Designing a nanobody against a HicB-like antitoxin

The target was a HicB-like antitoxin from the Parcubacteria group: MKKNLTKVYEFPVVIEQDEAGYYVAYAPSLQGCYTQGKSLDEALRNIHEVIELHIEDRRAIRETIPQHKTISFSSVRVAA

The starting nanobody was: EVQLVESGGGLVQPGGSLRLSCAASGGTISTGVMGWFRQAPGKEREFVAAIISDNGSTAYADSVKGRFTISADNSKNTAYLQMNSLKPEDTAVYYCAKKYPDGRSDWGQGTLVTVSS

Modelled complex:
């Protein structure tokens, strides 16, 4: 019986609440990787599933999976 | 492990519509994630759409959002991709995938869509 080694990948995810009140989550490092949910928890679960699908696609075609050394988030407030 | 068979590809004029089907056998599509990817000649393979079985949530590539709709019919064990307002840029081989809850995946052999006048 062979041991399976699991590599852990990390992706930046941005979550915003839209005008209708839905939470939109997206992973800017992966093309088309965004979804939504009625709650923050649902949006996070959904984006996790879509990220895994992108990883499985890259593995199926033996392409590299994008990874970053550092992931940072900031917001900027501007009075005008 | 499921076997996935895509169908519904073909030649269509710009502005036309096609519906792709992805029929599964040997397992259910009612768990995990069903998805579509495509590859045009000389281009990188790209994500098109996904549907998450347990809550019906979807994701779409920006290039197809508003034109394509992914759906699933569990009673027929089949996922669909409705493609409207087709453009020459949509020409590609389309691949269906199932991602299992445990992280395994199965892939179809692909169906060719050609959008040309």
């Amino acid at each position: 019986m062979k041991k399976n080694l699991t590599k852990v990948y990390e992706f930046p995810v941005v979550i915003e609440q839209d005008e209708a009140g839905y939470y939109v989550a997206y992973a800017p490092s992966l093309q088309g990787c965004y979804t939504q949910g009625k709650s923050l928890d649902e949006a996070l679960r959904n984006i996790h599933e879509v990220i895994e699908l992108h990883i499985e696609d890259r593995r199926a075609i033996r392409e590299t999976i994008p990874q970053h050394k550092t992931i940072s988030f900031s917001s900027v407030r501007v009075a005008a | 492990e499921v076997q996935l068979v895509e169908s519904g590809g073909g030649l269509v004029q710009p502005g036309g519509s096609l519906r792709l089907s992805c029929a599964a056998s040997g397992g259910t599509i009612s768990t995990g994630v069903m998805g579509w990817f495509r590859q045009a000649p000389g281009k990188e393979r790209e994500f098109v759409a996904a549907i998450i079985s347990d809550n019906g949530s979807t994701a779409y590539a920006d290039s197809v959002k508003g034109r394509f709709t992914i759906s699933a019919d569990n009673s027929k064990n089949t996922a669909y991709l409705q493609m409207n307002s087709l453009k020459p840029e949509d020409t590609a081989v389309y691949y269906c995938a199932k991602k299992y809850p445990d992280g395994r995946s199965d892939w179809g052999q692909g169906t060719l869509v050609t959008v040309s006048s």

Both chains are numbered sequentially, not by an antibody scheme, and all mutations are in the binder. The site comprised a helical stretch of the target from Asn46 to Ile61, rich in acidic residues, along with strand residues Tyr34 to Gln36 and nearby loops. Every structure and every change in binding was a computational prediction, untested by experiment.

The first step combined Ser57Phe in CDR2 with Lys99Arg in CDR3, and predicted affinity decreased sharply. Ser57 had hydrogen-bonded to target Asn46, while Lys99 had formed salt bridges with target Glu49 and Glu52 and lain against Leu53. The variant could not be placed reliably, and either larger side chain might have been responsible.

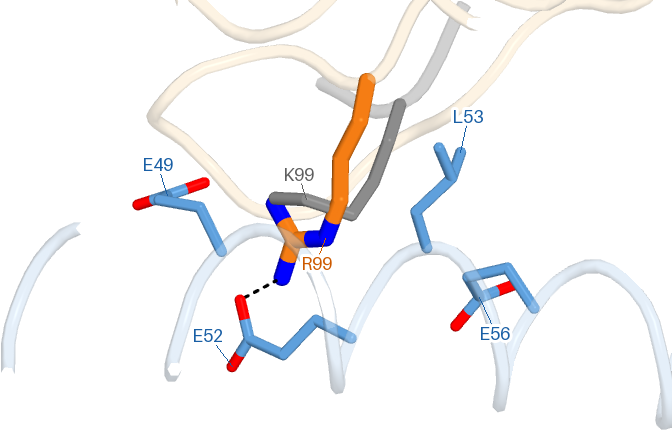
Lys99Arg beside target Glu49, Glu52, Leu53 and Glu56, with the old side chain gray, the new one orange and target residues blue. Only one of the repeated predictions is pictured each time, with dashes for its possible hydrogen bonds; the text counts only contacts that most of the models share.

Gly103Asn, in CDR3, was predicted to strengthen binding. Glycine had only grazed target Glu56, whereas asparagine rested against target Glu52, and binder Asp62 gained contact with target Tyr34. A side chain here probably supplied surface that glycine lacked. This became the best design so far.

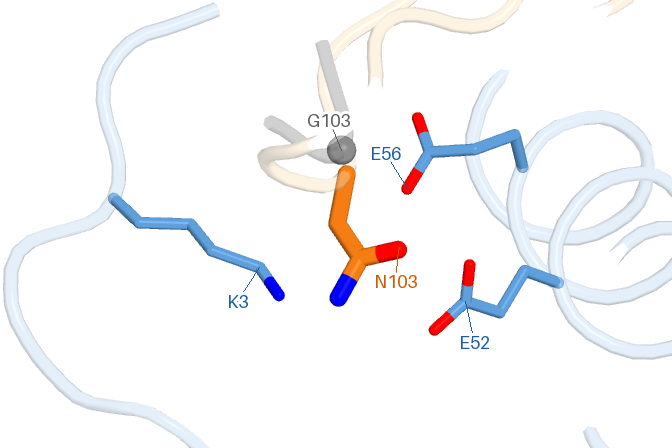
Gly103Asn near target Lys3, Glu52 and Glu56.

Thr58Ala, in CDR2, was expected to reduce affinity and was dropped. The backbone hydrogen bond from position 58 to target Thr35 disappeared, leaving no stable contact. Alanine has the same backbone atoms, so the larger side chain may have helped position them.

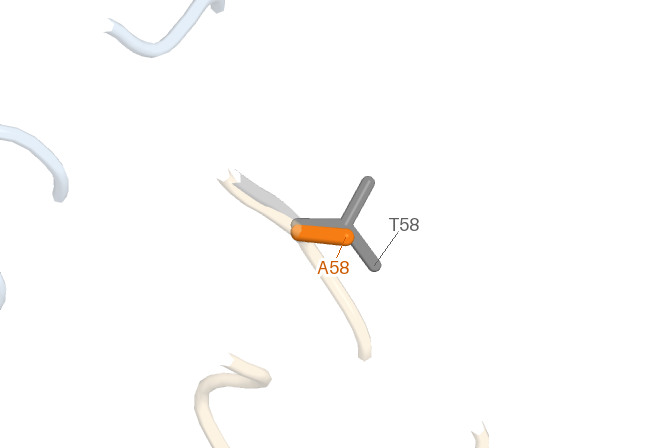
Thr58Ala, with no target residue close enough to be drawn.

With Ile52Val in CDR2 and Ser105Arg in CDR3, the nanobody was far less likely to bind, by the model. Ile52 had leaned on target Asn46 and Glu49, and Ser105 had hydrogen-bonded to target Glu56. No dependable structure emerged to separate the effect of shortening one side chain from that of lengthening the other.

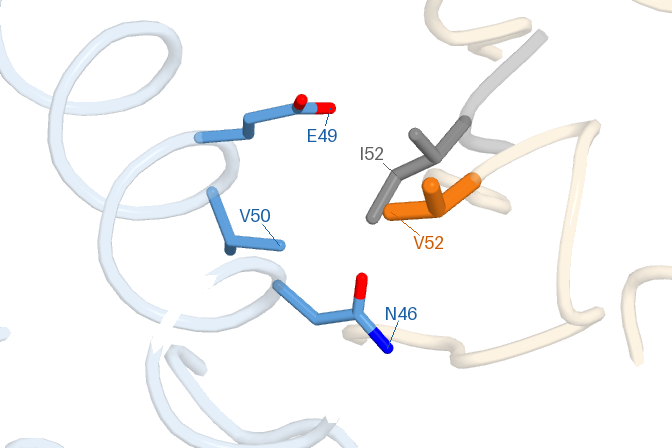
Ile52Val near target Asn46, Glu49 and Val50.

Next came Ala59Ser in CDR2 with Asn103Tyr, and predicted affinity increased. Alanine had touched target Thr35 and Val50; serine kept the Val50 contact and hydrogen-bonded to the backbone of target Tyr34. Tyrosine retained the packing against target Glu52 and added a hydrogen bond to it. Either hydroxyl could have contributed, and both mutations entered the best design so far.

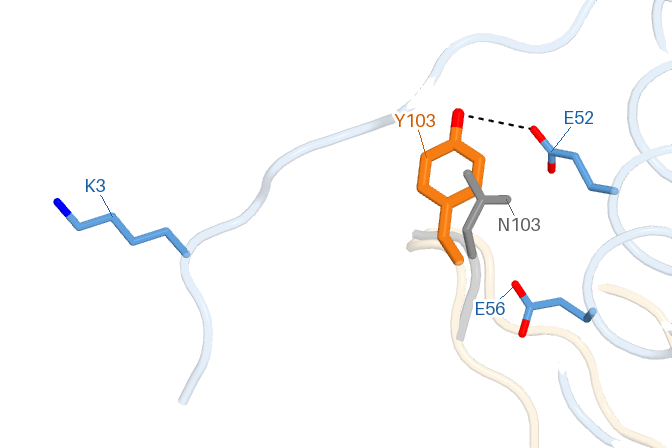
Asn103Tyr near target Lys3, Glu52 and Glu56.

Ser59Val with Lys99His was predicted to weaken binding greatly, and the complex could not be modelled with confidence. Valine lacks the hydroxyl that probably reached the backbone of target Tyr34. Histidine, shorter than lysine and mostly uncharged, is a poor partner for target Glu49 and Glu52. Either loss was a plausible cause.

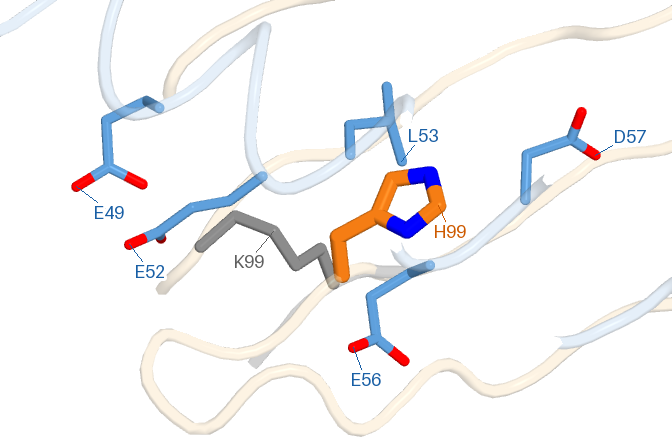
Lys99His laid onto the earlier design's pose, near target Glu49, Glu52, Leu53 and Glu56.

Ile52Val returned alongside Ser105Tyr, and the pair was expected to reduce affinity severely. The binding geometry was uncertain. Valine might have loosened the packing on target Asn46 and Glu49, or tyrosine might have held its hydroxyl too far out to bond with target Glu56.

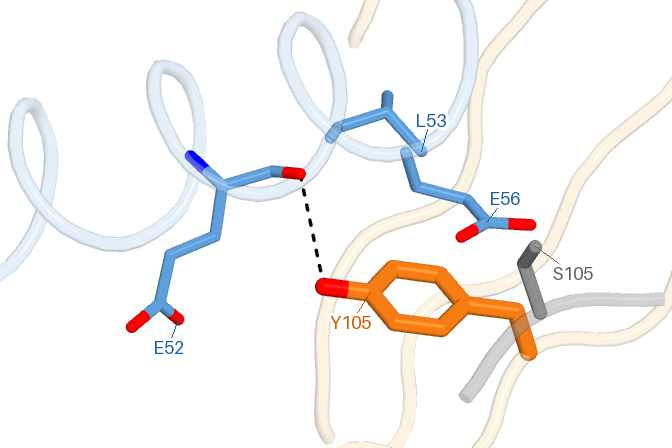
Ser105Tyr near target Glu52, Leu53 and Glu56.

For Ser105Trp alone, predicted affinity decreased steeply, with no trustworthy placement on the target. Changing serine's close, hydrogen-bonded contact with target Glu56 was therefore enough to do harm. The position probably had little room for a large ring.

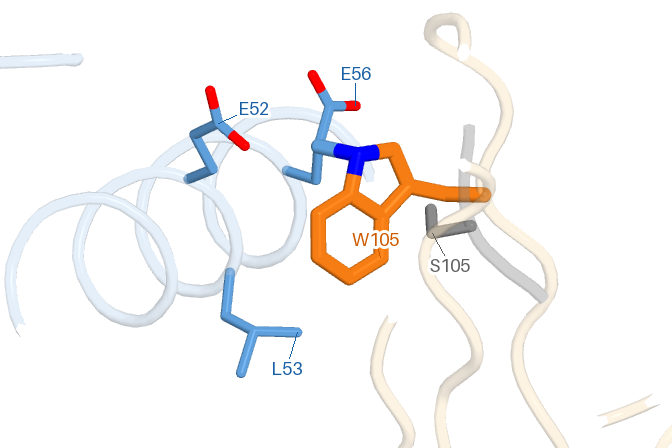
Ser105Trp near target Glu52, Leu53 and Glu56.

Ser57Asp with Thr58Ala left the nanobody much less likely to bind, by the model. Ser57 had bonded to target Asn46, while Thr58 by now only skimmed the target strand from Tyr34 to Gln36. Alanine had already been unfavorable alone, but without a reliable structure its share here was unclear.

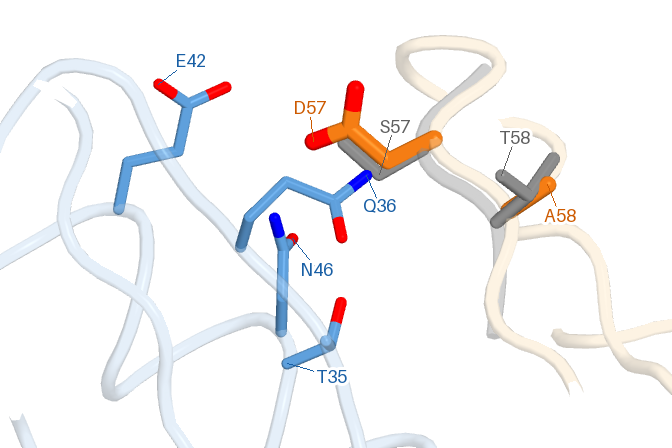
Ser57Asp and Thr58Ala laid onto the earlier design's pose, near target Thr35, Gln36, Glu42 and Asn46.

Lys99Gln was predicted to weaken binding drastically, and no convincing complex formed. Lysine had paired its charge with target Glu49 and Glu52 while also lying against Leu53 and Glu56. Glutamine can donate hydrogen bonds but is shorter and neutral, suggesting that this acidic patch needed lysine's charge, its reach, or both.

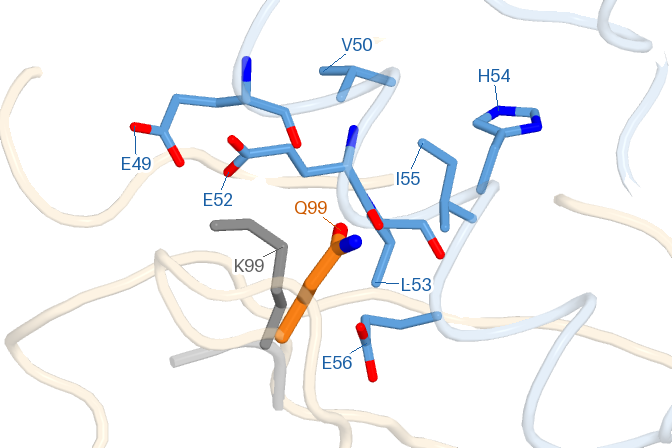
Lys99Gln laid onto the earlier design's pose, near target Glu49, Glu52, Leu53 and Glu56.

When Lys99Arg was paired with Ser105Asn, predicted affinity again decreased greatly. Arginine preserved the charge facing target Glu49 and Glu52, and asparagine could in principle still bond to target Glu56, yet the model found no secure arrangement. Shape may have mattered as well as chemistry, although neither mutation was isolated.

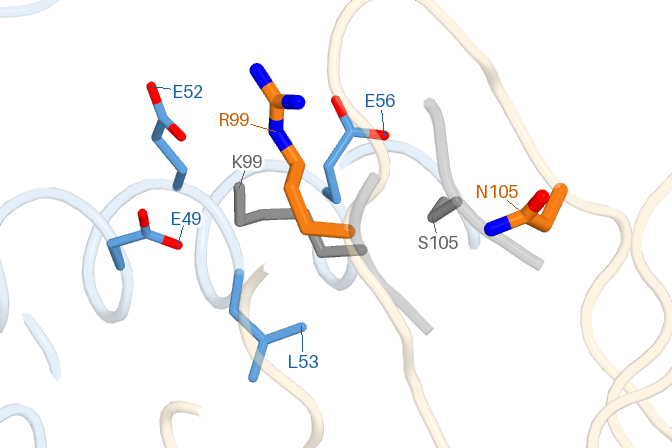
Lys99Arg and Ser105Asn near target Glu49, Glu52, Leu53 and Glu56.

Ser57Arg with Arg104Asn, in CDR3, was expected to reduce affinity sharply. The first put a long side chain where serine had met target Asn46; the second removed a positive charge that had only brushed target Glu56. Crowding or weaker attraction was possible, but the structure was too uncertain to tell.

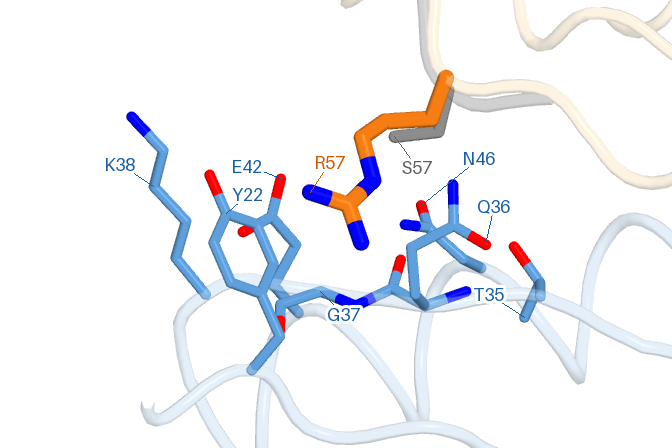
Ser57Arg laid onto the earlier design's pose, near target Thr35, Gln36, Glu42 and Asn46.

Ser57Asp by itself made the nanobody far less likely to bind, by the model, and gave no reliable complex. It replaced the hydroxyl facing target Asn46 with a larger, negative group, which nearby target Glu42 may have repelled. Aspartate could thus have accounted for the earlier result with Thr58Ala.

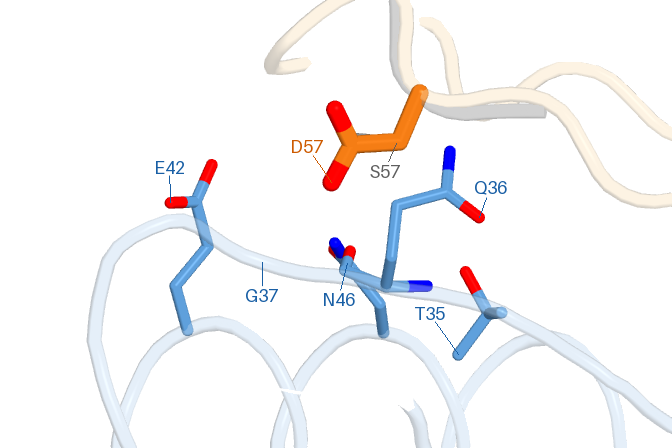
Ser57Asp laid onto the earlier design's pose, near target Thr35, Glu42 and Asn46.

Thr58Gln with Tyr103Glu was predicted to weaken binding considerably. Glutamine, like threonine, hardly met the target strand. Glutamate lost tyrosine's packing and hydrogen bond with target Glu52 and merely grazed target Thr6. Repulsion between the glutamates was a reasonable explanation, though the mutations were not tested separately.

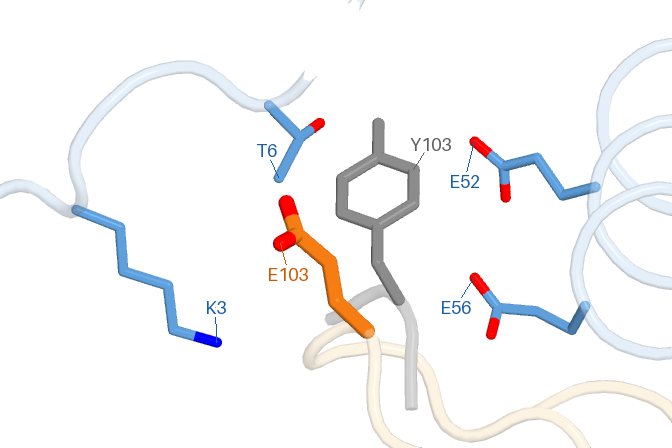
Tyr103Glu near target Thr6, Glu52 and Glu56.

Ser57Gly left predicted affinity essentially unchanged and was not adopted. The hydrogen bond to target Asn46 gave way to a marginal contact at no evident cost. That bond therefore seemed dispensable, and the earlier substitutions here had more likely introduced unwelcome bulk or charge.

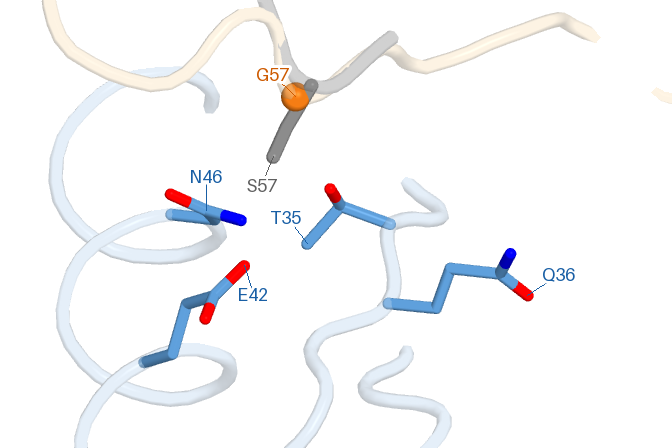
Ser57Gly near target Thr35, Glu42 and Asn46.

Ser57Gly together with Thr58Leu was expected to enhance affinity. Glycine again scarcely touched target Asn46, but position 58 recovered its backbone hydrogen bond to target Thr35, and binder Glu46 gained contact with target Gln31. Since glycine alone had been neutral, the gain pointed to leucine, at least beside glycine, perhaps through better seating of the backbone. Both were carried into the best design so far.

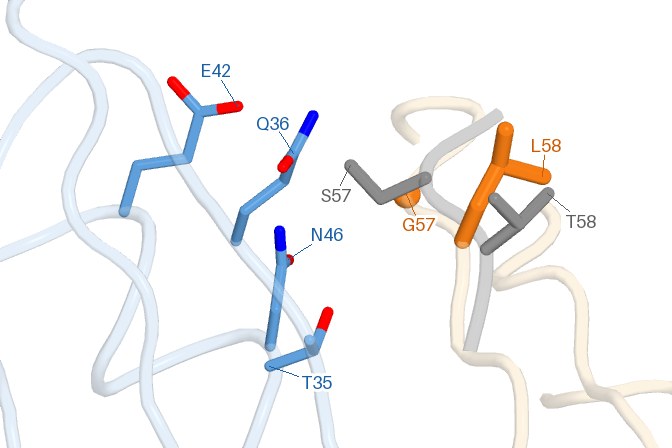
Thr58Leu and Ser57Gly near target Thr35, Gln36, Glu42 and Asn46.

With Lys99Arg and Tyr103Phe, predicted affinity decreased greatly. Arginine kept the salt bridges to target Glu49 and Glu52, and phenylalanine packed on Glu52 as tyrosine had. Binder Val33 lost its contact with target Glu49, but these modest differences did not explain so large a drop.

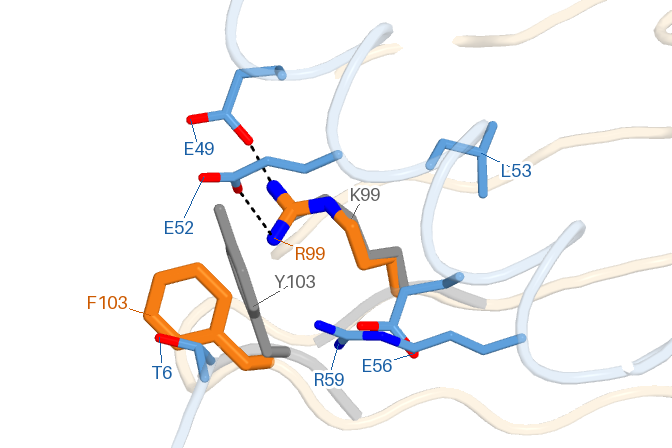
Lys99Arg and Tyr103Phe near target Glu49, Glu52, Leu53 and Glu56.

The best design overall carried Ser57Gly, Thr58Leu, Ala59Ser and Gly103Tyr. It had a confidently modelled interface and was far more likely to bind than the starting nanobody, by the model.

Its sequence was: EVQLVESGGGLVQPGGSLRLSCAASGGTISTGVMGWFRQAPGKEREFVAAIISDNGGLSYADSVKGRFTISADNSKNTAYLQMNSLKPEDTAVYYCAKKYPDYRSDWGQGTLVTVSS

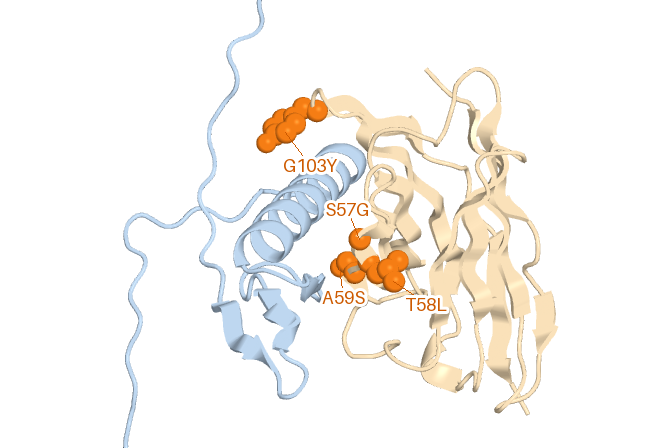
The whole final complex, with the target pale blue, the binder pale orange and side chains differing from the start shown as orange spheres.

Along the target's acidic helix, the predictions favored binder Lys99 between target Glu49 and Glu52, a small Ser105 bonding to target Glu56, and Tyr103 resting on target Glu52. In CDR2 they favored glycine or serine at 57, leucine at 58 with its backbone bonded to target Thr35, and serine at 59 reaching the backbone of target Tyr34. Framework residues Phe37, Arg45, Phe47 and Trp107 covered target Leu53, His54, Asp57, Ala60 and Ile61, although their importance was never tested.

The predictions argued most directly against glutamine at binder position 99, tryptophan at 105, aspartate at 57 and alanine at 58. Arginine or histidine at 99, valine at 52 or 59, glutamate at 103 and other large residues at 57 or 105 fared poorly too, but only in combinations, so the case against each was weaker.